Researcher: Which surface does this 66-residue minibinder cover? The target is a Clostridiaceae protein with a lipocalin/cytosolic fatty-acid binding domain.

Target sequence: MGRYTTDNGNIKLICNLDLDKYLGKWYEIGKFSARGQNGLDNVTATYTLKDNGKIKVYNEGFKEGKKRSITGSAGLRNKNCKGGLFVRFFWPFKSEYNVIKLAKDYRYAVVTGDDKSKLWILSRAPKMADKDYNEIINFLDSKGFKTGEILTTKQNWS

Starting binder: ETLAEEVERYKSKAEKEVKKSGGKKKKLLKRLIEIAKILLKLIKDGFDPFTVPVKEFKKLVEEVMQ

Folding the sequences together gives this model.
């Protein structure tokens, strides 16, 4: 709660996030990589509402031209802050999913985990305008993220 | 240390502890060894840290070993 939900040296979450507007498909523009791991190309995350009120999470990417995908579920961590979710892909683990920057028209989102070592830069389009990307980088710099370590995700849907 | 090496290290810790454990603890450690295999596969496939919960896995191994 206090790590990303308050303004006392922590990064504020987007607590007034409209979940219906947030659902759908997101393209990954950039991320922090796992240590010693080659990542995936053409990464997308698709969020849809399930009958039980939770969110279906469908993540997809390509490695050496072959599709890799995984399905999980997400739910609100705190009803009073809709930018704070948890995501589960397999029992017994949950991961924090914290929206820390969101465009007013929902064209991009910036997500971190339980600490600053996890980062996703997401966009509704596979290519992000330079102005938007620069605004995001300046924001992340100001919050102490290691922006020089961000890897740009290849998005070549042709 | 790579993420895969870290998971392998904790898998080995659990494997050693299984040999001197019984009952519920042994059953839980065996489950964690199988989870480690899943994590290693996901890491090889290229999934990111939100999908591959290595920090949480390590914590759970430590808790069961106490």
């Amino acid at each position: 709660m206090g790590r990303y939900t308050t303004d006392n040296g922590n990064i504020k979450l987007i607590c007034n996030l409209d979940l219906d507007k947030y659902l759908g498909k997101w393209y990954e523009i950039g991320k922090f990589s796992a240590r010693g791991q080659n990542g995936l190309d053409n990464v997308t995350a698709t969020y849809t509402l399930k009958d039980n009120g939770k969110i279906k999470v469908y993540n997809e990417g390509f490695k050496e031209g072959k599709k890799r995908s995984i399905t999980g579920s997400a739910g609100l961590r705190n009803k009073n802050c809709k930018g704070g979710l948890f995501v589960r892909f397999f029992w017994p683990f949950k991961s924090e999913y914290n929206v820390i920057k969101l465009a007013k028209d929902y064209r991009y989102a910036v997500v971190t985990g339980d600490d600053k070592s996890k980062l996703w830069i997401l966009s509704r389009a596979p290519k992000m305008a330079d102005k938007d990307y620069n605004e995001i980088i300046n924001f992340l710099d100001s919050k102490g993220f290691k922006t020089g370590e961000i890897l740009t995700t290849k998005q070549n849907w042709s | 240390e790579t993420l895969a090496e870290e998971v392998e290290r904790y898998k080995s810790k659990a494997e050693k502890e299984v040999k001197k454990s019984g009952g519920k603890k042994k059953k839980l450690l065996k489950r964690l060894i199988e989870i480690a295999k899943i994590l290693l596969k996901l890491i090889k496939d290229g999934f990111d840290p939100f999908t591959v919960p290595v920090k949480e896995f390590k914590k759970l191994v430590e808790e069961v070993m106490q």

Modeller: It covers an aromatic target loop carrying F89, F90, W91 and F93, a more polar loop around R35 and Q37, and strand residues including R68, I70 and W120. The binder meets them with its N-terminus, helices 2 and 3, and the loop joining those helices. All structures and binding outcomes here are computed, not measured.

Researcher: Would T51F+F57V change how the starting binder holds the target?

Modeller: Yes, predicted binding is weaker. In the binder's loop, T51 rests against target I70 and F89, whereas phenylalanine keeps only F89. In helix 3, V57 sits closer against target F93 than F57 does, but binder L39 loses target F90. Either edit could be responsible.

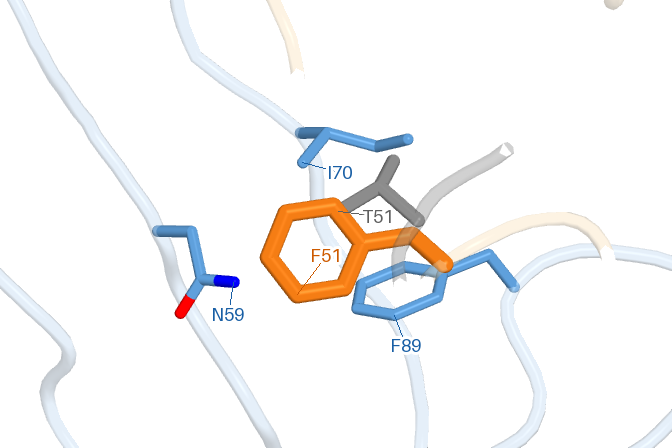
T51F beside target N59, I70 and F89, with the old side chain gray, the new one orange and target residues blue. Here and below, any dashes link polar atoms that lie close in one sampled model; the text follows the consensus of the predictions, so the two can differ.

Researcher: Does T2S compromise binding?

Modeller: No, it is predicted to match the start, which remains the current lead. Near the binder's N-terminus, T2 leans on target G36, while serine only grazes R35 and G36. The missing methyl group seems to matter little.

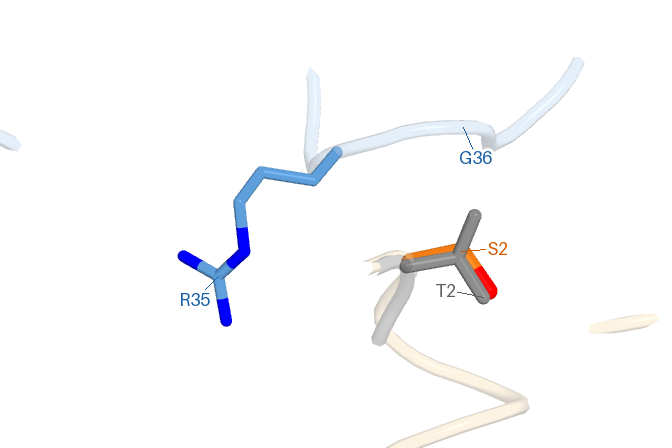
T2S beside target R35 and G36.

Researcher: F50I+T51Y would impair recognition of the target. True?

Modeller: Not true; predicted recognition stays steady. Both sit in the binder's loop. I50 gives up the ring's contacts with target T112, G113, K118 and L119, but keeps W120 and the backbone hydrogen bond to S95, and adds Y97. Y51 trades target I70 for a hydrogen bond to N59. Gains and losses may cancel.

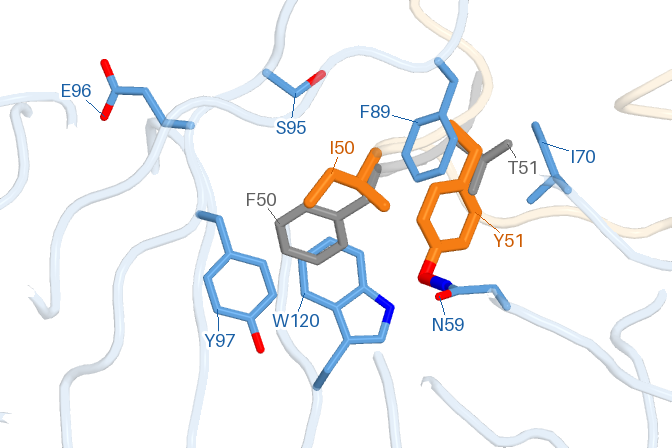
F50I+T51Y with target N59, F89, S95, Y97 and W120.

Researcher: Does F50R+T51I give the target a stronger partner?

Modeller: No, an equivalent one in the predictions. R50 retains only target W120 and the backbone bond to S95, while I51 adds target N59 to I70 and F89. The broad packing of F50 again looks dispensable.

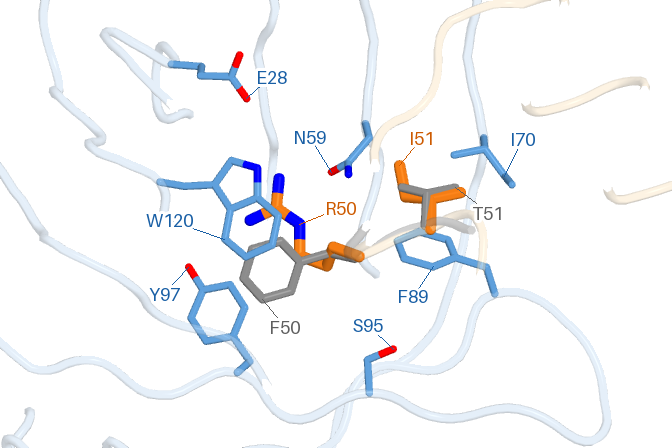
F50R+T51I with target N59, I70, F89, S95 and W120.

Researcher: Would the binder hold on any differently with D48F+K55N?

Modeller: Yes, more weakly, by prediction. In the loop, F48 removes a like-charge pairing with target E28 and shifts from W120 to S33 and A34. In helix 3, neutral N55 gives up lysine's salt bridges to target D114 and D115. Either lost charge might contribute.

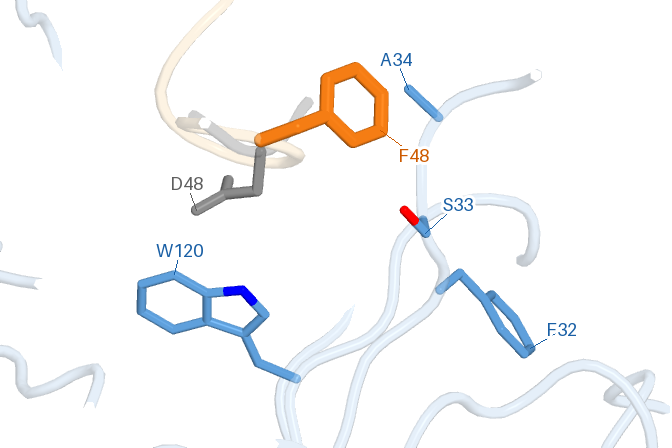
D48F near target S33, A34 and W120.

Researcher: Is binding compromised by L39M+L42A?

Modeller: No, it is a predicted improvement and becomes the current lead. In helix 2, M39 keeps leucine's contact with target F90, while A42 largely withdraws from I70 and F90. Binder V52 now reaches F90 too. A flexible methionine and a smaller neighbour may seat that ring better, though their shares can't be separated.

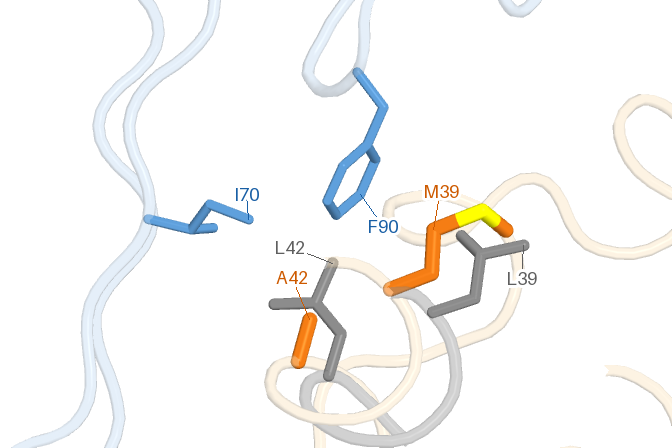
L39M+L42A with target I70 and F90.

Researcher: D45A+F50P would impair recognition. True?

Modeller: True, predicted recognition suffers. A45, at the end of helix 2, loses the salt bridge to target R68. P50 leaves target Y97 and W120 for F90, and the binder shifts, with its K44 losing a backbone bond to target K63. The missing charge and proline's constrained backbone are both plausible causes.

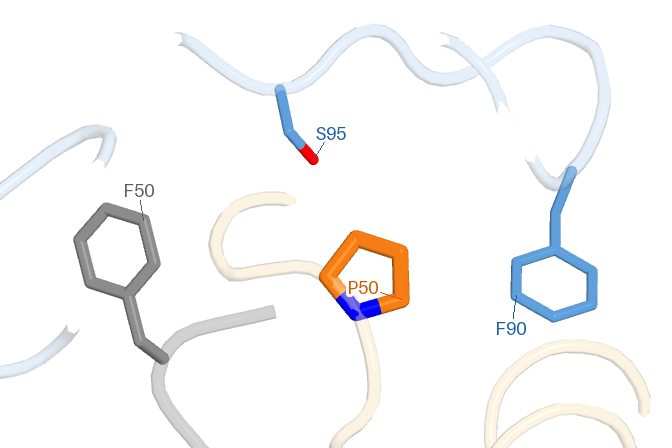
F50P near target F90 and S95, with the old binder overlaid on the new pose.

Researcher: Is M39W+F50V a stronger partner than the current lead?

Modeller: No, it is predicted to be far weaker. W39 spans target F90 and F93, but binder V52 and P53 both lose F90. V50 keeps target W120 and loses Y97. Since position 50 tolerates other mutants, I suspect the bulky tryptophan crowds the packing around F90.

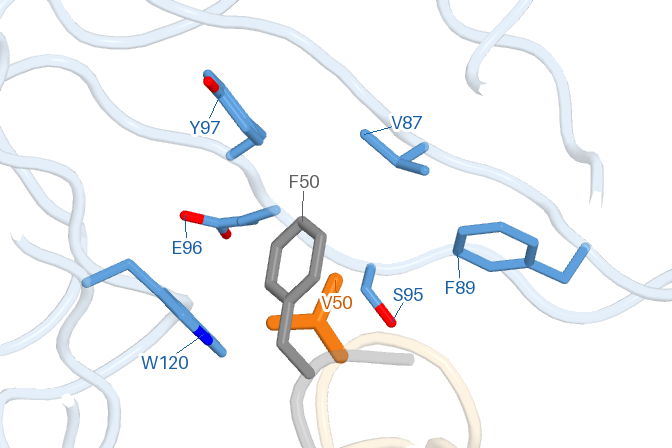
F50V near target S95, Y97 and W120.

Researcher: Would M39L+D48S alter binding?

Modeller: Yes, the prediction is weaker. Leucine fails to maintain methionine's contact with target F90. Serine relieves the like-charge pairing with target E28 but loses aspartate's hydrogen bond to W120. Either loss could explain it.

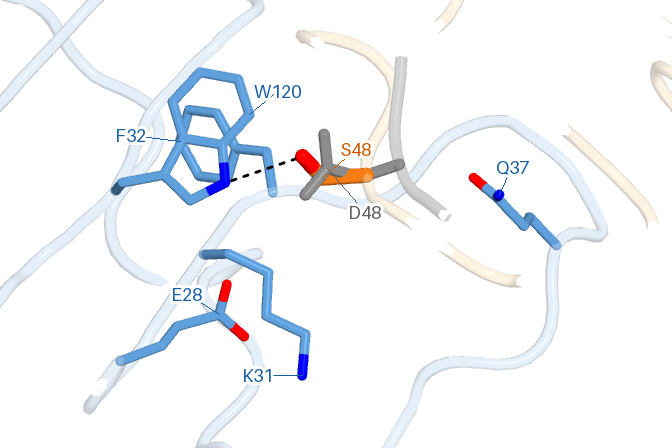
D48S near target E28, F32, Q37 and W120.

Researcher: Does G46I+V52L compromise binding?

Modeller: Yes, severely, in the predictions. G46 starts the binder's loop with a backbone hydrogen bond to target Q37; isoleucine replaces that with packing against Q37, N38, G39 and K63. L52 touches target F90 as valine does. The turn may need glycine's backbone freedom, though the larger leucine could also hurt.

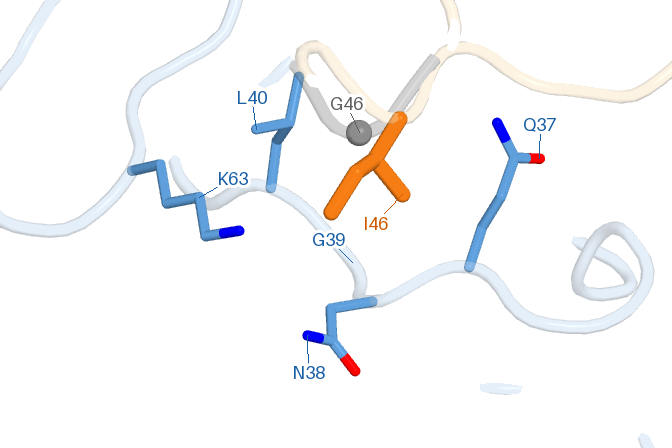
G46I beside target Q37, N38, G39 and K63.

Researcher: L3M+P53L would impair recognition. True?

Modeller: True, it is predicted to be impaired. In helix 1, M3 loosens leucine's contact with target A34. L53, just before helix 3, meets target F90 and F93 as proline does, but binder R31 loses target W91 and binder P49 loses target A34. These scattered losses don't single out a cause.

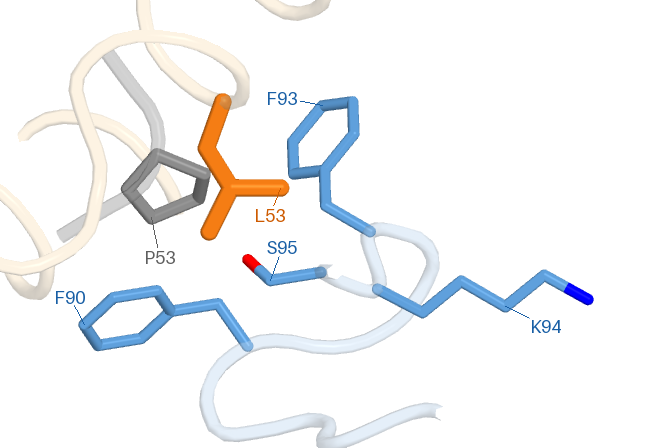
P53L beside target F90 and F93.

Researcher: Does the target get a stronger partner from E6D+P53T?

Modeller: No, a comparable one is predicted. The shorter D6 in helix 1 drops the salt bridge to target R35, and T53 keeps target F93 but not F90. The binder shifts and forms backbone bonds to target Q37 and K31, which may compensate.

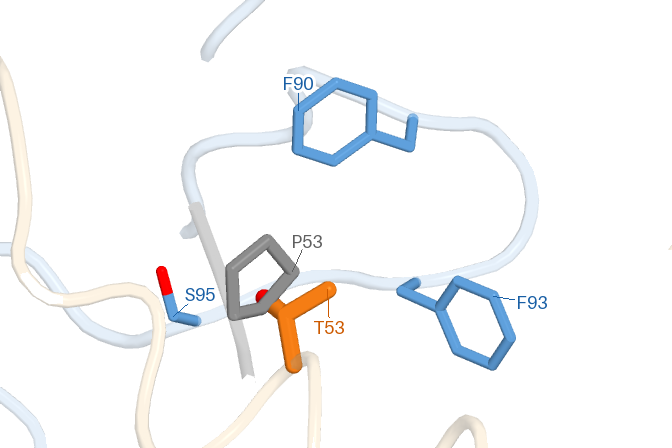
P53T near target F90 and F93.

Researcher: Would I35T make any difference to binding?

Modeller: Yes, predicted binding is stronger, making this the current lead. In helix 2, isoleucine simply rests on target W91. Threonine lies against target F90 and hydrogen-bonds to the backbone of W91. With only this edit, the gain probably reflects a side chain that satisfies a polar backbone group while still packing against a ring.

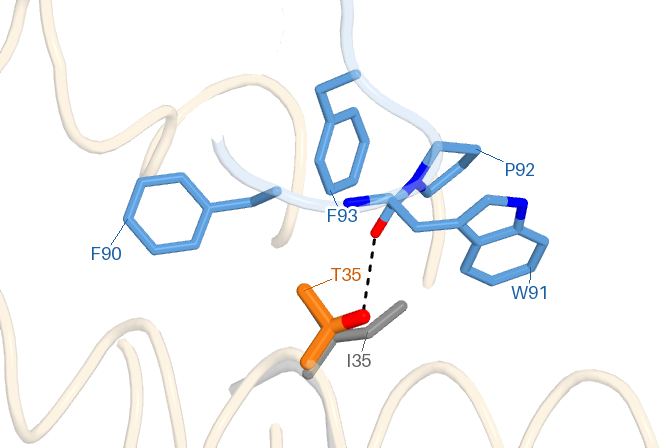
I35T with target F90, W91, P92 and F93.

Researcher: Does F50S+E56D compromise the current lead?

Modeller: No, it improves predicted binding and is carried forward. S50 leaves target S95, G113, K118 and W120 for A34, and binder D48 gains hydrogen bonds to target S33 and the backbone of A34. In helix 3, D56 keeps target F93. Removing the ring may let the loop settle, though D56 could contribute.

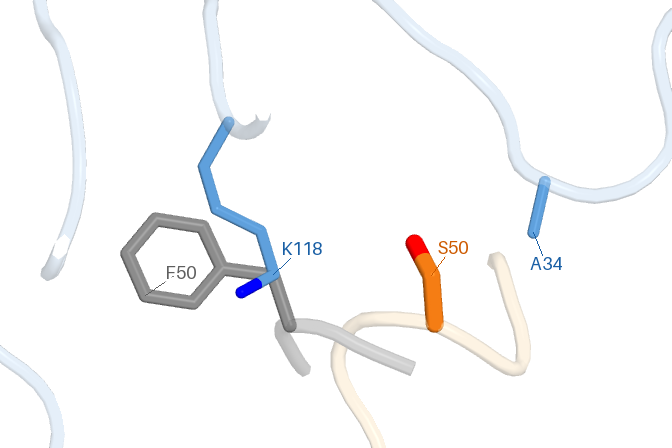
F50S near target A34 and K118, with the old binder overlaid on the new pose.

Researcher: M39L+F57R would impair recognition. True?

Modeller: True, and the predicted loss is large. Position 39 still touches target F90 and position 57 still touches F93, while binder D48 loses target S33. The contacts explain little, although arginine brings charge against an aromatic patch and might also disturb the binder's own packing.

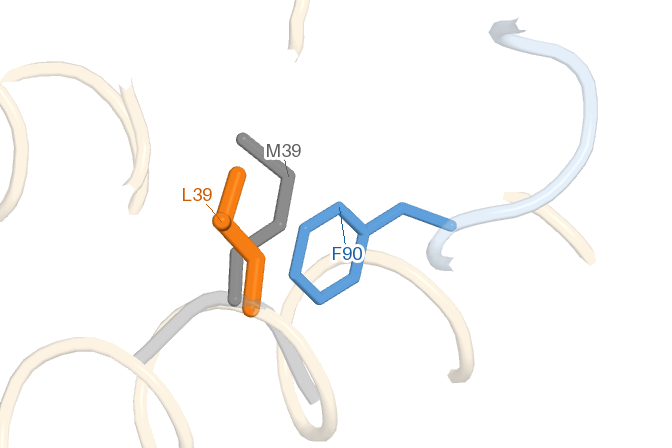
M39L beside target F90.

Researcher: Does R31E+T35I make a stronger partner?

Modeller: No, a much weaker one is predicted. In helix 2, R31 lies against target W91, a ring suited to a long, positive side chain; glutamate makes no lasting contact. I35 forfeits the F90 packing and the bond to W91's backbone, and binder L32 also loses W91. Both edits probably loosen the hold on this loop.

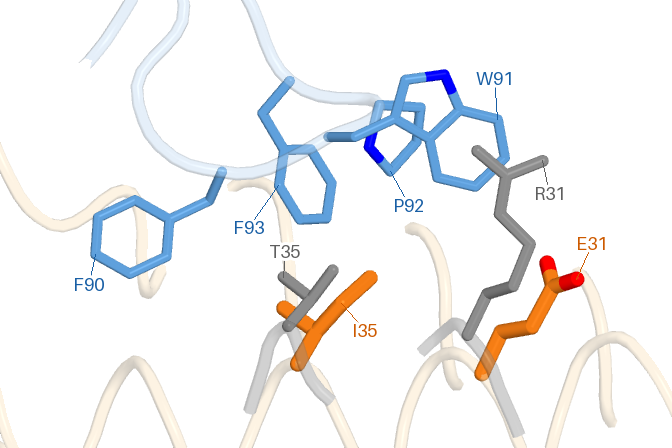
R31E+T35I with target F90, W91, P92 and F93.

Researcher: Would F47Y+P49A bind any differently?

Modeller: Yes, more strongly in the predictions, so it becomes the current lead. In the binder's loop, Y47 keeps target L40, S69 and I70 and adds hydrogen bonds to the backbones of N59 and R68. A49 has the amide hydrogen that proline lacks and bonds backbone to backbone with target R35, which the binder's N-terminus also engages. Both edits plausibly help.

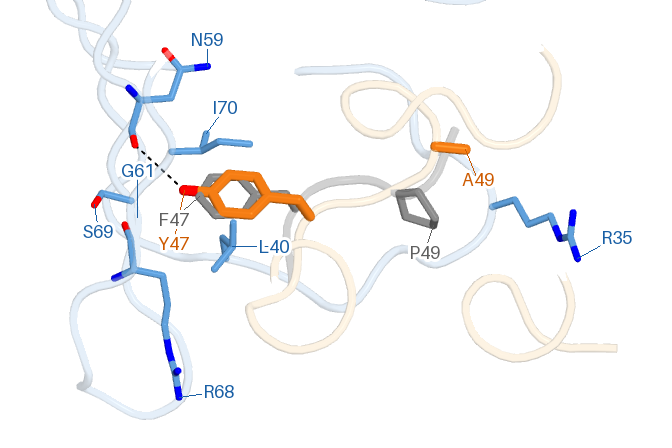
F47Y+P49A with target R35, L40, N59, R68, S69 and I70.

Researcher: Which design is best overall?

Modeller: That last mutant, carrying I35T+L39M+L42A+F47Y+P49A+F50S+E56D. Its predicted binding is far better than the start's, and its interface is modelled with confidence.

Final binder: ETLAEEVERYKSKAEKEVKKSGGKKKKLLKRLIETAKIMLKAIKDGYDASTVPVKDFKKLVEEVMQ

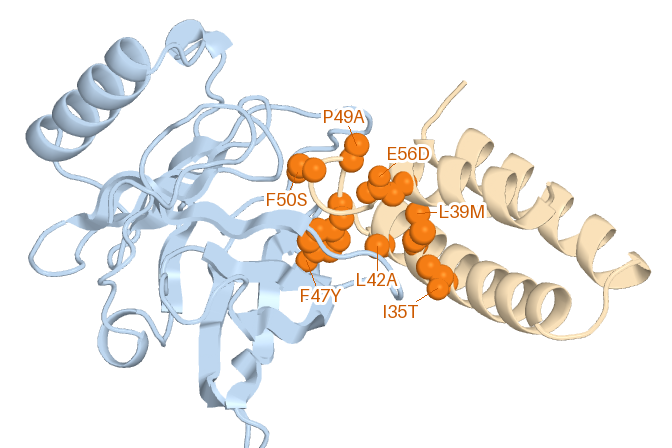
The whole final complex, with the target pale blue, the binder pale orange and side chains that differ from the start as orange spheres.

Researcher: What does this target want from a binder?

Modeller: The predictions favor close, uncrowded packing around its aromatic loop. Binder M39, small A42, V52 and P53 surround target F90, binder F57 and L60 cover F93, and binder R31 lies on W91.

They also favor hydrogen bonds to the target's backbone, from threonine at binder position 35, tyrosine at 47 and the main chain of alanine at 49. Binder D45 and D48 supply acidic partners for target R68 and K31, and position 50 can be small and polar.

They argue against tryptophan or leucine at 39, bulk at 46, proline at 50, glutamate at 31, and replacing D45, D48 or F57. Each of those comes from paired edits, so the individual blame remains an inference.